# Designing a nanobody against an acyl carrier protein

Target, an acyl carrier protein from Acidobacteriota: MSNQELTERVRGIIAASQHLAPEKVTADSTFEELGIDSLDGINILFAVESEFNINIPDDAAQSIRSVRDVVDGIAKLLDQGQEGQAALRA

Starting nanobody (both chains are numbered sequentially): QVQLVETGGGLVQPGGSLRLSCTASGFTSSEGIYTWYRQAPGKQRELVAVILPKYDETNYTDSVRGRFTISRDNTKNMVYLQMNSLKPEDTAVYYCNVGLRPSWGQGTQVTVSS

Every structure here is computed, and every statement about binding is inferred from those models rather than measured.

## Step 1: Glu31Arg

Q: The binder's Glu31, in CDR1, sits near the target's like-charged Asp59, and its backbone hydrogen-bonds to the target's Gln62. What does reversing its charge do?

A: Predicted binding is much weaker, and the model cannot place the nanobody reliably. Charge alone suggests the opposite, and the contacts offer no explanation. The starting design remains the template, the best design so far.

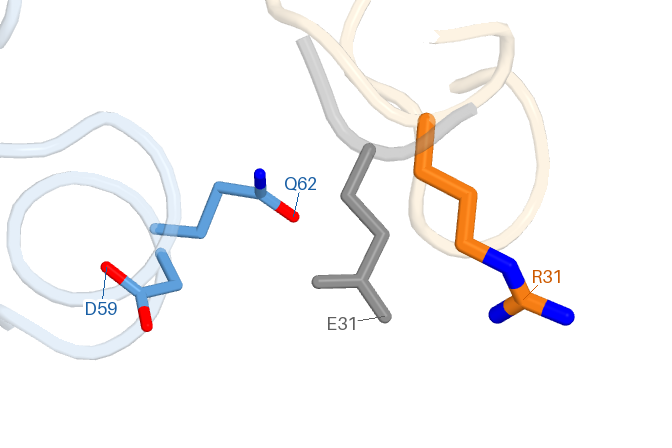
Glu31Arg beside the target's Asp59 and Gln62, with the old side chain gray, the new one orange and target residues blue. These views use one predicted model apiece and draw its polar contacts as dashes; the discussion ignores those that don't recur across predictions.

## Step 2: Ile33Leu

Q: Ile33, in CDR1, rests against the target's Ile42, Asp58 and Gln62, with a backbone hydrogen bond to Asp58. How does its isomer compare?

A: The variant is predicted to bind more weakly and is dropped. Leucine still touches Ile42 and Gln62 but loses Asp58 altogether, suggesting that isoleucine's branching near the backbone suits this spot.

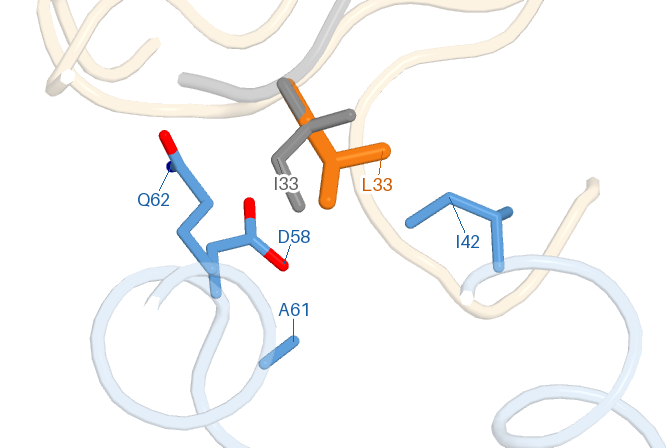
Ile33Leu with the target's Ile42, Asp58, Ala61 and Gln62.

## Step 3: Lys54Ile

Q: Lys54, in CDR2, forms a salt bridge with the target's Asp59 and hydrogen bonds with Gln62 and Ser63. What happens with a hydrophobic residue here?

A: The predicted effect is negative, with no dependable binding pose, so lysine stays. Isoleucine can neither pair with a charge nor hydrogen-bond through its side chain, which probably matters on this polar patch.

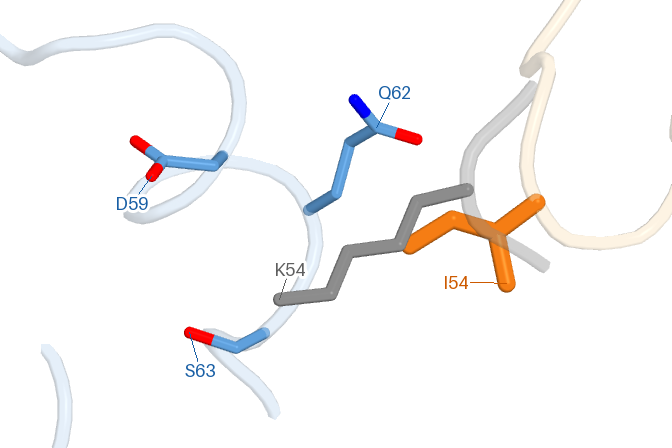
Lys54Ile with the target's Asp59, Gln62 and Ser63.

## Step 4: Val50Ile

Q: Val50, in CDR2, leans on the target's Leu39. What does an extra carbon do?

A: The modelled interface deteriorates, and valine is kept. Ile50 reaches the target's Ile42 too, and the binder's Leu100 gains a backbone hydrogen bond to the target's Asp58. However, the binder's Ile33 loses Ile42, so the added bulk may displace a useful neighbour.

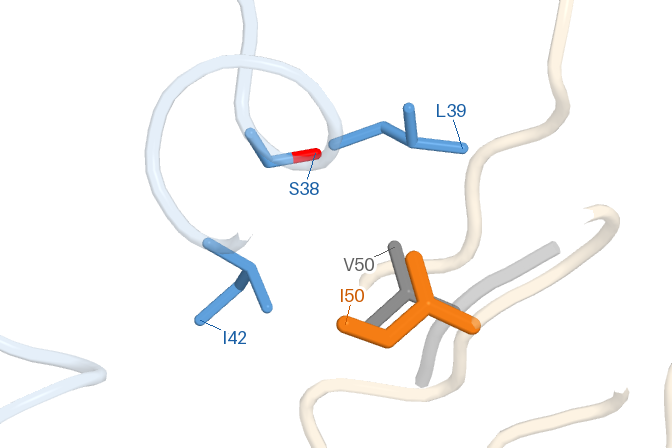
Val50Ile with the target's Ser38, Leu39 and Ile42.

## Step 5: Pro53Gly

Q: Pro53, in CDR2, only grazes the target's Gln62. How does glycine fare?

A: The variant is predicted to bind more tightly and becomes the template. Gly53 makes a backbone hydrogen bond to Gln62. Removing proline's ring frees an amide NH and loosens the loop, either of which could allow that bond.

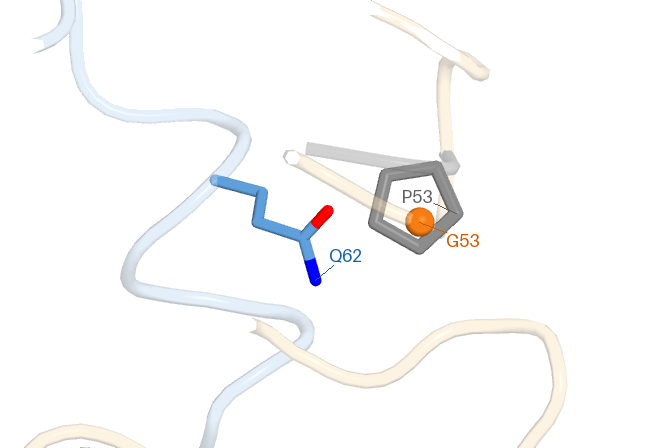
Pro53Gly with the target's Gln62.

## Step 6: Ile33Leu/Leu52Phe

Q: Ile33 and CDR2's Leu52 both lie against the target's Ile42 and Gln62, and Ile33 also holds Asp58. What follows from changing both?

A: The pair is predicted to bind far worse, its placement is uncertain, and it is discarded. Ile33Leu is already unfavorable alone, so this says little about phenylalanine.

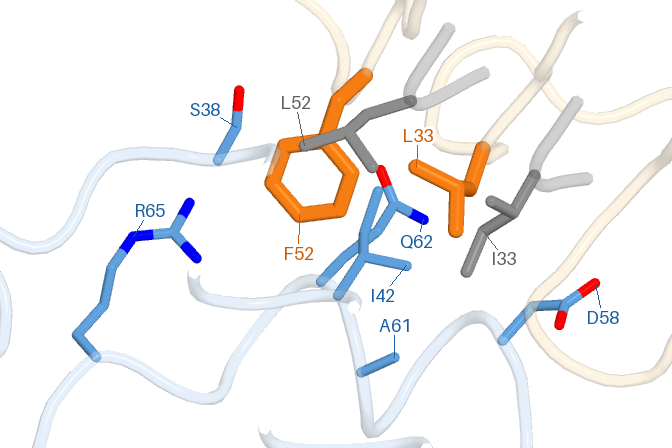
Ile33Leu/Leu52Phe with nearby target residues, including Ile42, Asp58 and Gln62.

## Step 7: Ile33Asp

Q: What happens if Ile33, still touching the target's Ile42, Asp58 and Gln62, becomes acidic?

A: Predicted binding is much weaker, no convincing pose emerges, and the template stands. A carboxylate probably suits neither the nonpolar Ile42 nor the negative Asp58.

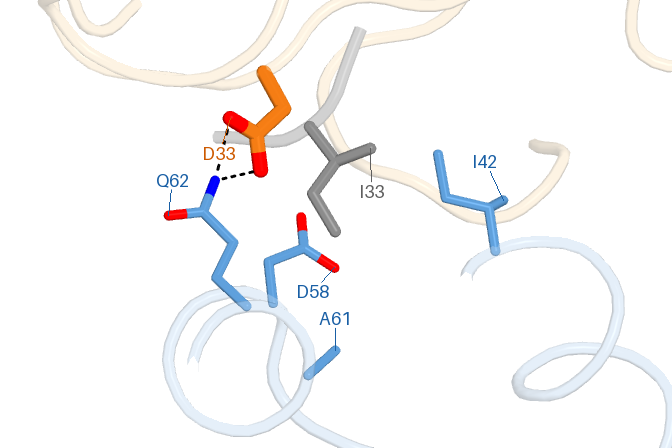
Ile33Asp with the target's Ile42, Asp58, Ala61 and Gln62.

## Step 8: Leu52Phe/Leu100Arg

Q: Leu52 touches the target's Ile42 and Gln62, while CDR3's Leu100 touches Ile42, Leu45, Glu49 and Ile56. How do an aromatic ring and a positive charge fare together?

A: The modelled interface improves, and both mutations enter the template. Phe52 adds contact with the target's Ser38. Arg100 lies along the target's Ile42, Leu45 and Phe46, forms salt bridges with Glu49 and Asp58, and hydrogen-bonds to the Ile56 backbone.

The binder's Val50, Gly99 and Trp104 also gain contacts, while Gly53, Lys54 and Asn59 give up hydrogen bonds. Arginine seems well matched to a hydrophobic patch edged with acids, but the credit cannot be divided between the mutations.

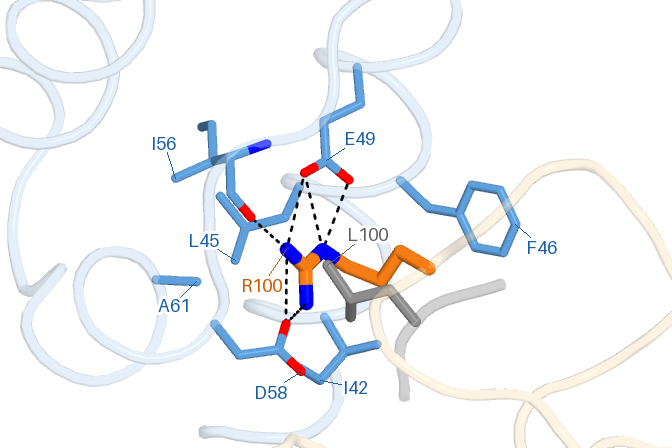
Leu100Arg with nearby target residues, including Ile42, Phe46, Glu49 and Asp58.

## Step 9: Arg100Lys

Q: Arg100 links the target's Glu49 and Asp58 across that hydrophobic patch. How does another positive residue compare?

A: Lysine is predicted to bind far more weakly, so arginine stays. Lys100 touches only the target's Ile56, and the contacts just gained by the binder's Val50, Gly99 and Trp104 vanish. Arginine's broad guanidinium group, able to bond in several directions, probably matters beyond its charge.

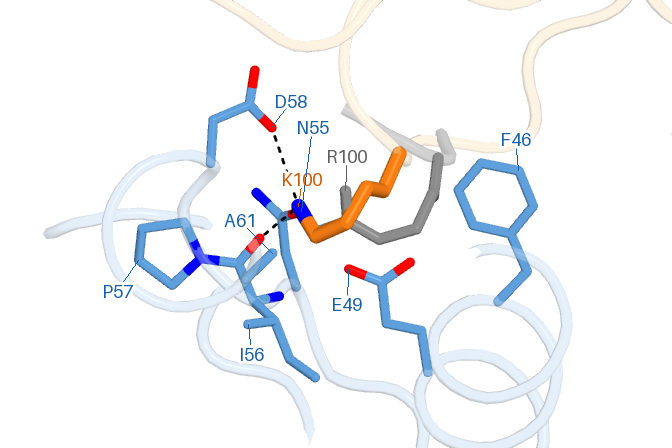
Arg100Lys with nearby target residues, including Glu49, Ile56 and Asp58.

## Step 10: Phe27Leu/Phe52Met

Q: Phe27, in CDR1, has no lasting target contact, whereas Phe52 meets the target's Ser38, Ile42 and Gln62. What does replacing both rings do?

A: The predicted effect is negative, and neither mutation is kept. Leu27 stays clear of the target, and Met52 retains only Gln62. The lost packing is a plausible cause, though position 27 could affect the loop's shape.

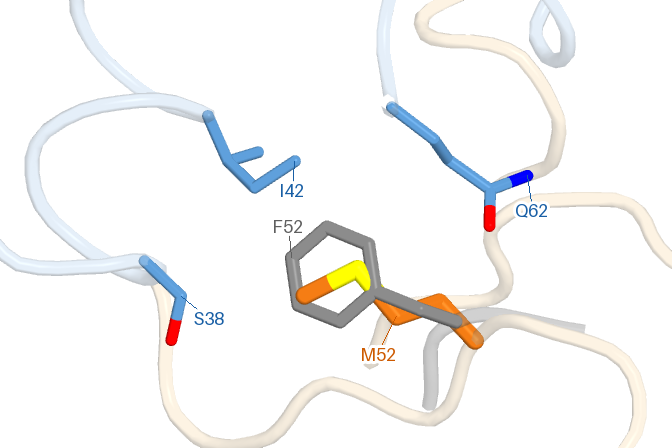
Phe52Met with the target's Ser38, Ile42 and Gln62.

## Step 11: Gly53Ser/Arg100Leu

Q: Gly53 now just brushes the target's Gln62, and Arg100 pairs with Glu49 and Asp58. How does serine fare alongside a return to leucine?

A: This variant is predicted to bind worse and is set aside. Ser53 makes a backbone hydrogen bond to Gln62. Leu100 packs broadly, reaching the target's Ala61, but forms no salt bridges, and the binder's Tyr37 and Trp104 lose the target's Phe46. These losses may outweigh gains elsewhere, though neither mutation is isolated.

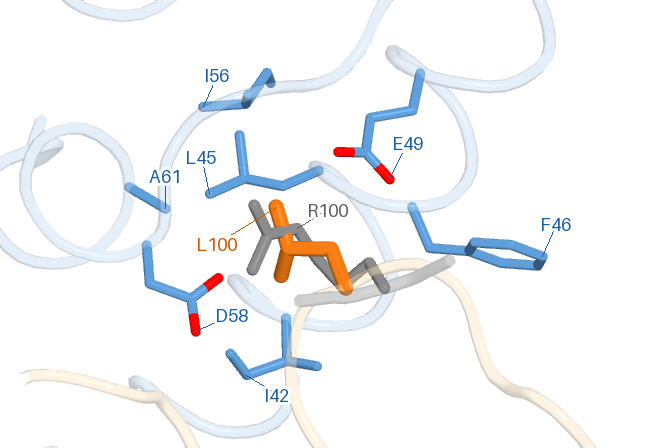
Arg100Leu with nearby target residues, including Leu45, Glu49, Asp58 and Ala61.

## Step 12: Phe52Asp

Q: Phe52 covers the target's Ser38, Ile42 and Gln62. What does a small acid do there?

A: Predicted binding is far weaker, with no trustworthy pose, and phenylalanine remains. Aspartate probably removes packing while pressing a charge against the nonpolar Ile42.

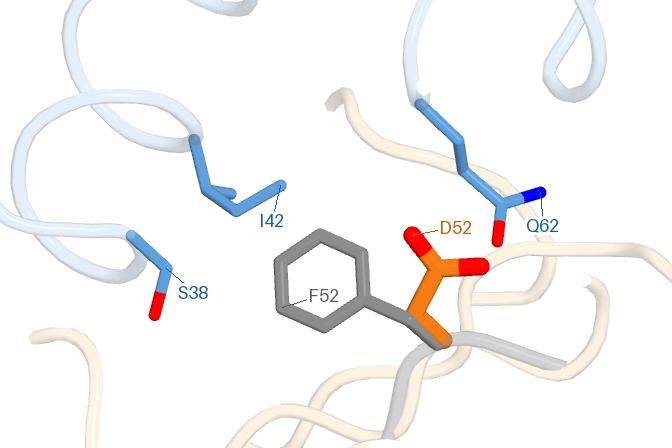
Phe52Asp, laid onto the template's pose, with the target's Ser38, Ile42 and Gln62.

## Step 13: Phe52Trp

Q: How does a larger ring compare with Phe52 against the target's Ser38, Ile42 and Gln62?

A: The modelled interface deteriorates sharply, leaving the template unchanged. Trp52 keeps the same partners, but the binder's Ile33 loses Ile42. As with Val50Ile, extra bulk may crowd Ile33 out.

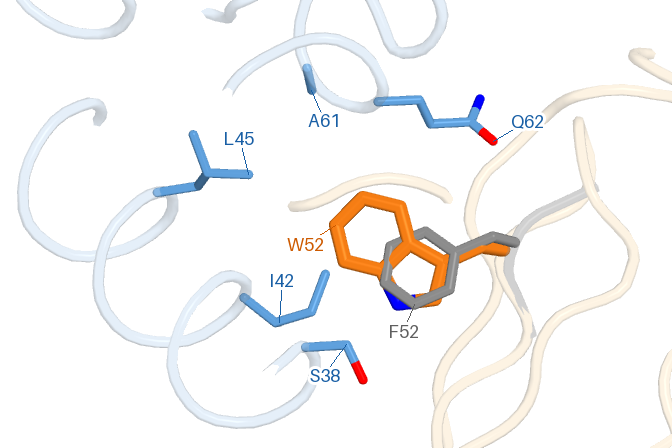
Phe52Trp with nearby target residues, including Ser38, Ile42 and Gln62.

## Step 14: Pro102Arg

Q: Pro102, in CDR3, makes no consistent target contact in the current template. What does arginine do here?

A: The variant is predicted to bind better and becomes the template. Arg102 hydrogen-bonds to the target's Asn53 and the backbone of Ile54. Its length probably brings a previously unused stretch of loop within reach.

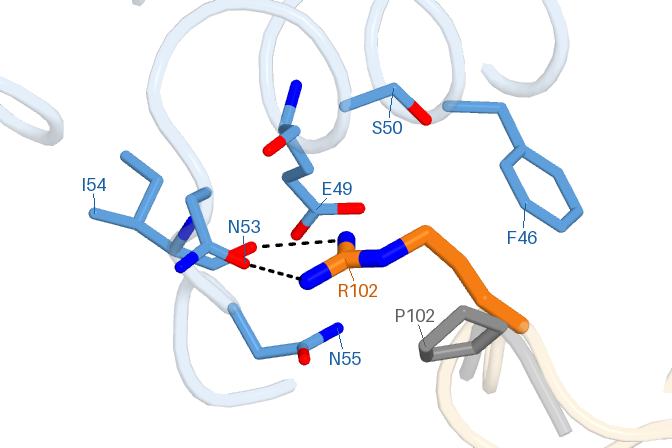
Pro102Arg with nearby target residues, including Asn53, Ile54 and Asn55.

## Step 15: Ile33Leu

Q: Ile33 still holds the target's Ile42, Asp58 and Gln62. How does leucine fare in this template?

A: It is predicted to bind much more weakly and is not adopted. Leu33 touches only Ile42, while the binder's Glu31 and Val50 lose the target's Gln62 and Leu39, respectively. Isoleucine's shape appears to help position its neighbours.

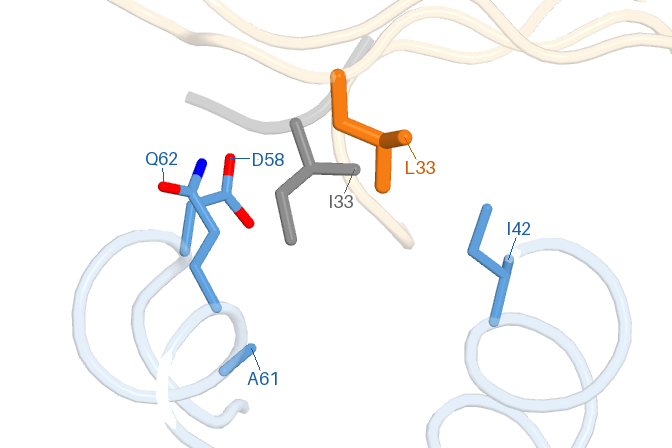
Ile33Leu with the target's Ile42, Asp58, Ala61 and Gln62.

## Step 16: Gly53Thr/Arg101Gln

Q: Gly53 again has its backbone hydrogen bond to the target's Gln62, and CDR3's Arg101 skims the target's Phe46. What do two neutral polar residues do?

A: Predicted binding is essentially unchanged, so the template is retained. Thr53 keeps the backbone bond, and Gln101 likewise hardly meets Phe46. The binder's Gly99 gains a hydrogen bond as Glu31 loses one. Both mutated positions may be tolerant, unless their effects cancel.

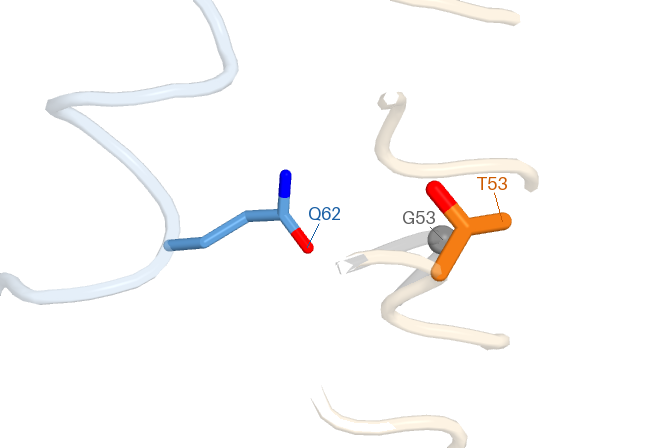
Gly53Thr with the target's Gln62.

## The final design

The best design comes from step 14, carries Leu52Phe/Pro53Gly/Leu100Arg/Pro102Arg, and is predicted to bind far more tightly than the start, with a confidently modelled interface.

Final nanobody: QVQLVETGGGLVQPGGSLRLSCTASGFTSSEGIYTWYRQAPGKQRELVAVIFGKYDETNYTDSVRGRFTISRDNTKNMVYLQMNSLKPEDTAVYYCNVGRRRSWGQGTQVTVSS

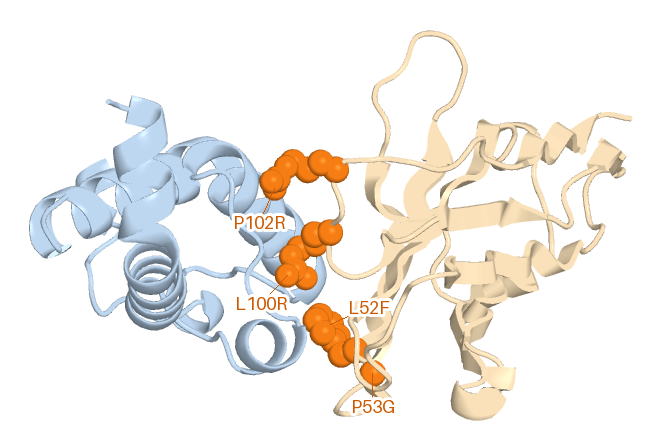
The final complex, with the target pale blue, the binder pale orange and side chains that differ from the start as orange spheres.

## What this target wants

The predictions favor closely fitted hydrophobic side chains around the target's Leu39 and Ile42: isoleucine at binder position 33, valine at 50 and phenylalanine at 52. The framework's Leu47 joins them, while its Tyr37 and Trp104 cover the target's Phe46.

Around this core, the models favor specific polar partners on the binder: Arg100 for the target's Glu49 and Asp58, Lys54 for Asp59, and Arg102 for Asn53 and the Ile54 backbone. Binder position 53 seems to need a backbone that can bond to the target's Gln62, and glycine provides one.

On the binder, the predictions argue against acids at 33 or 52, leucine at 33, extra bulk at 50 or 52, and isoleucine at 54. Positive charge alone is not enough, since both Glu31Arg and Arg100Lys are predicted to weaken binding greatly.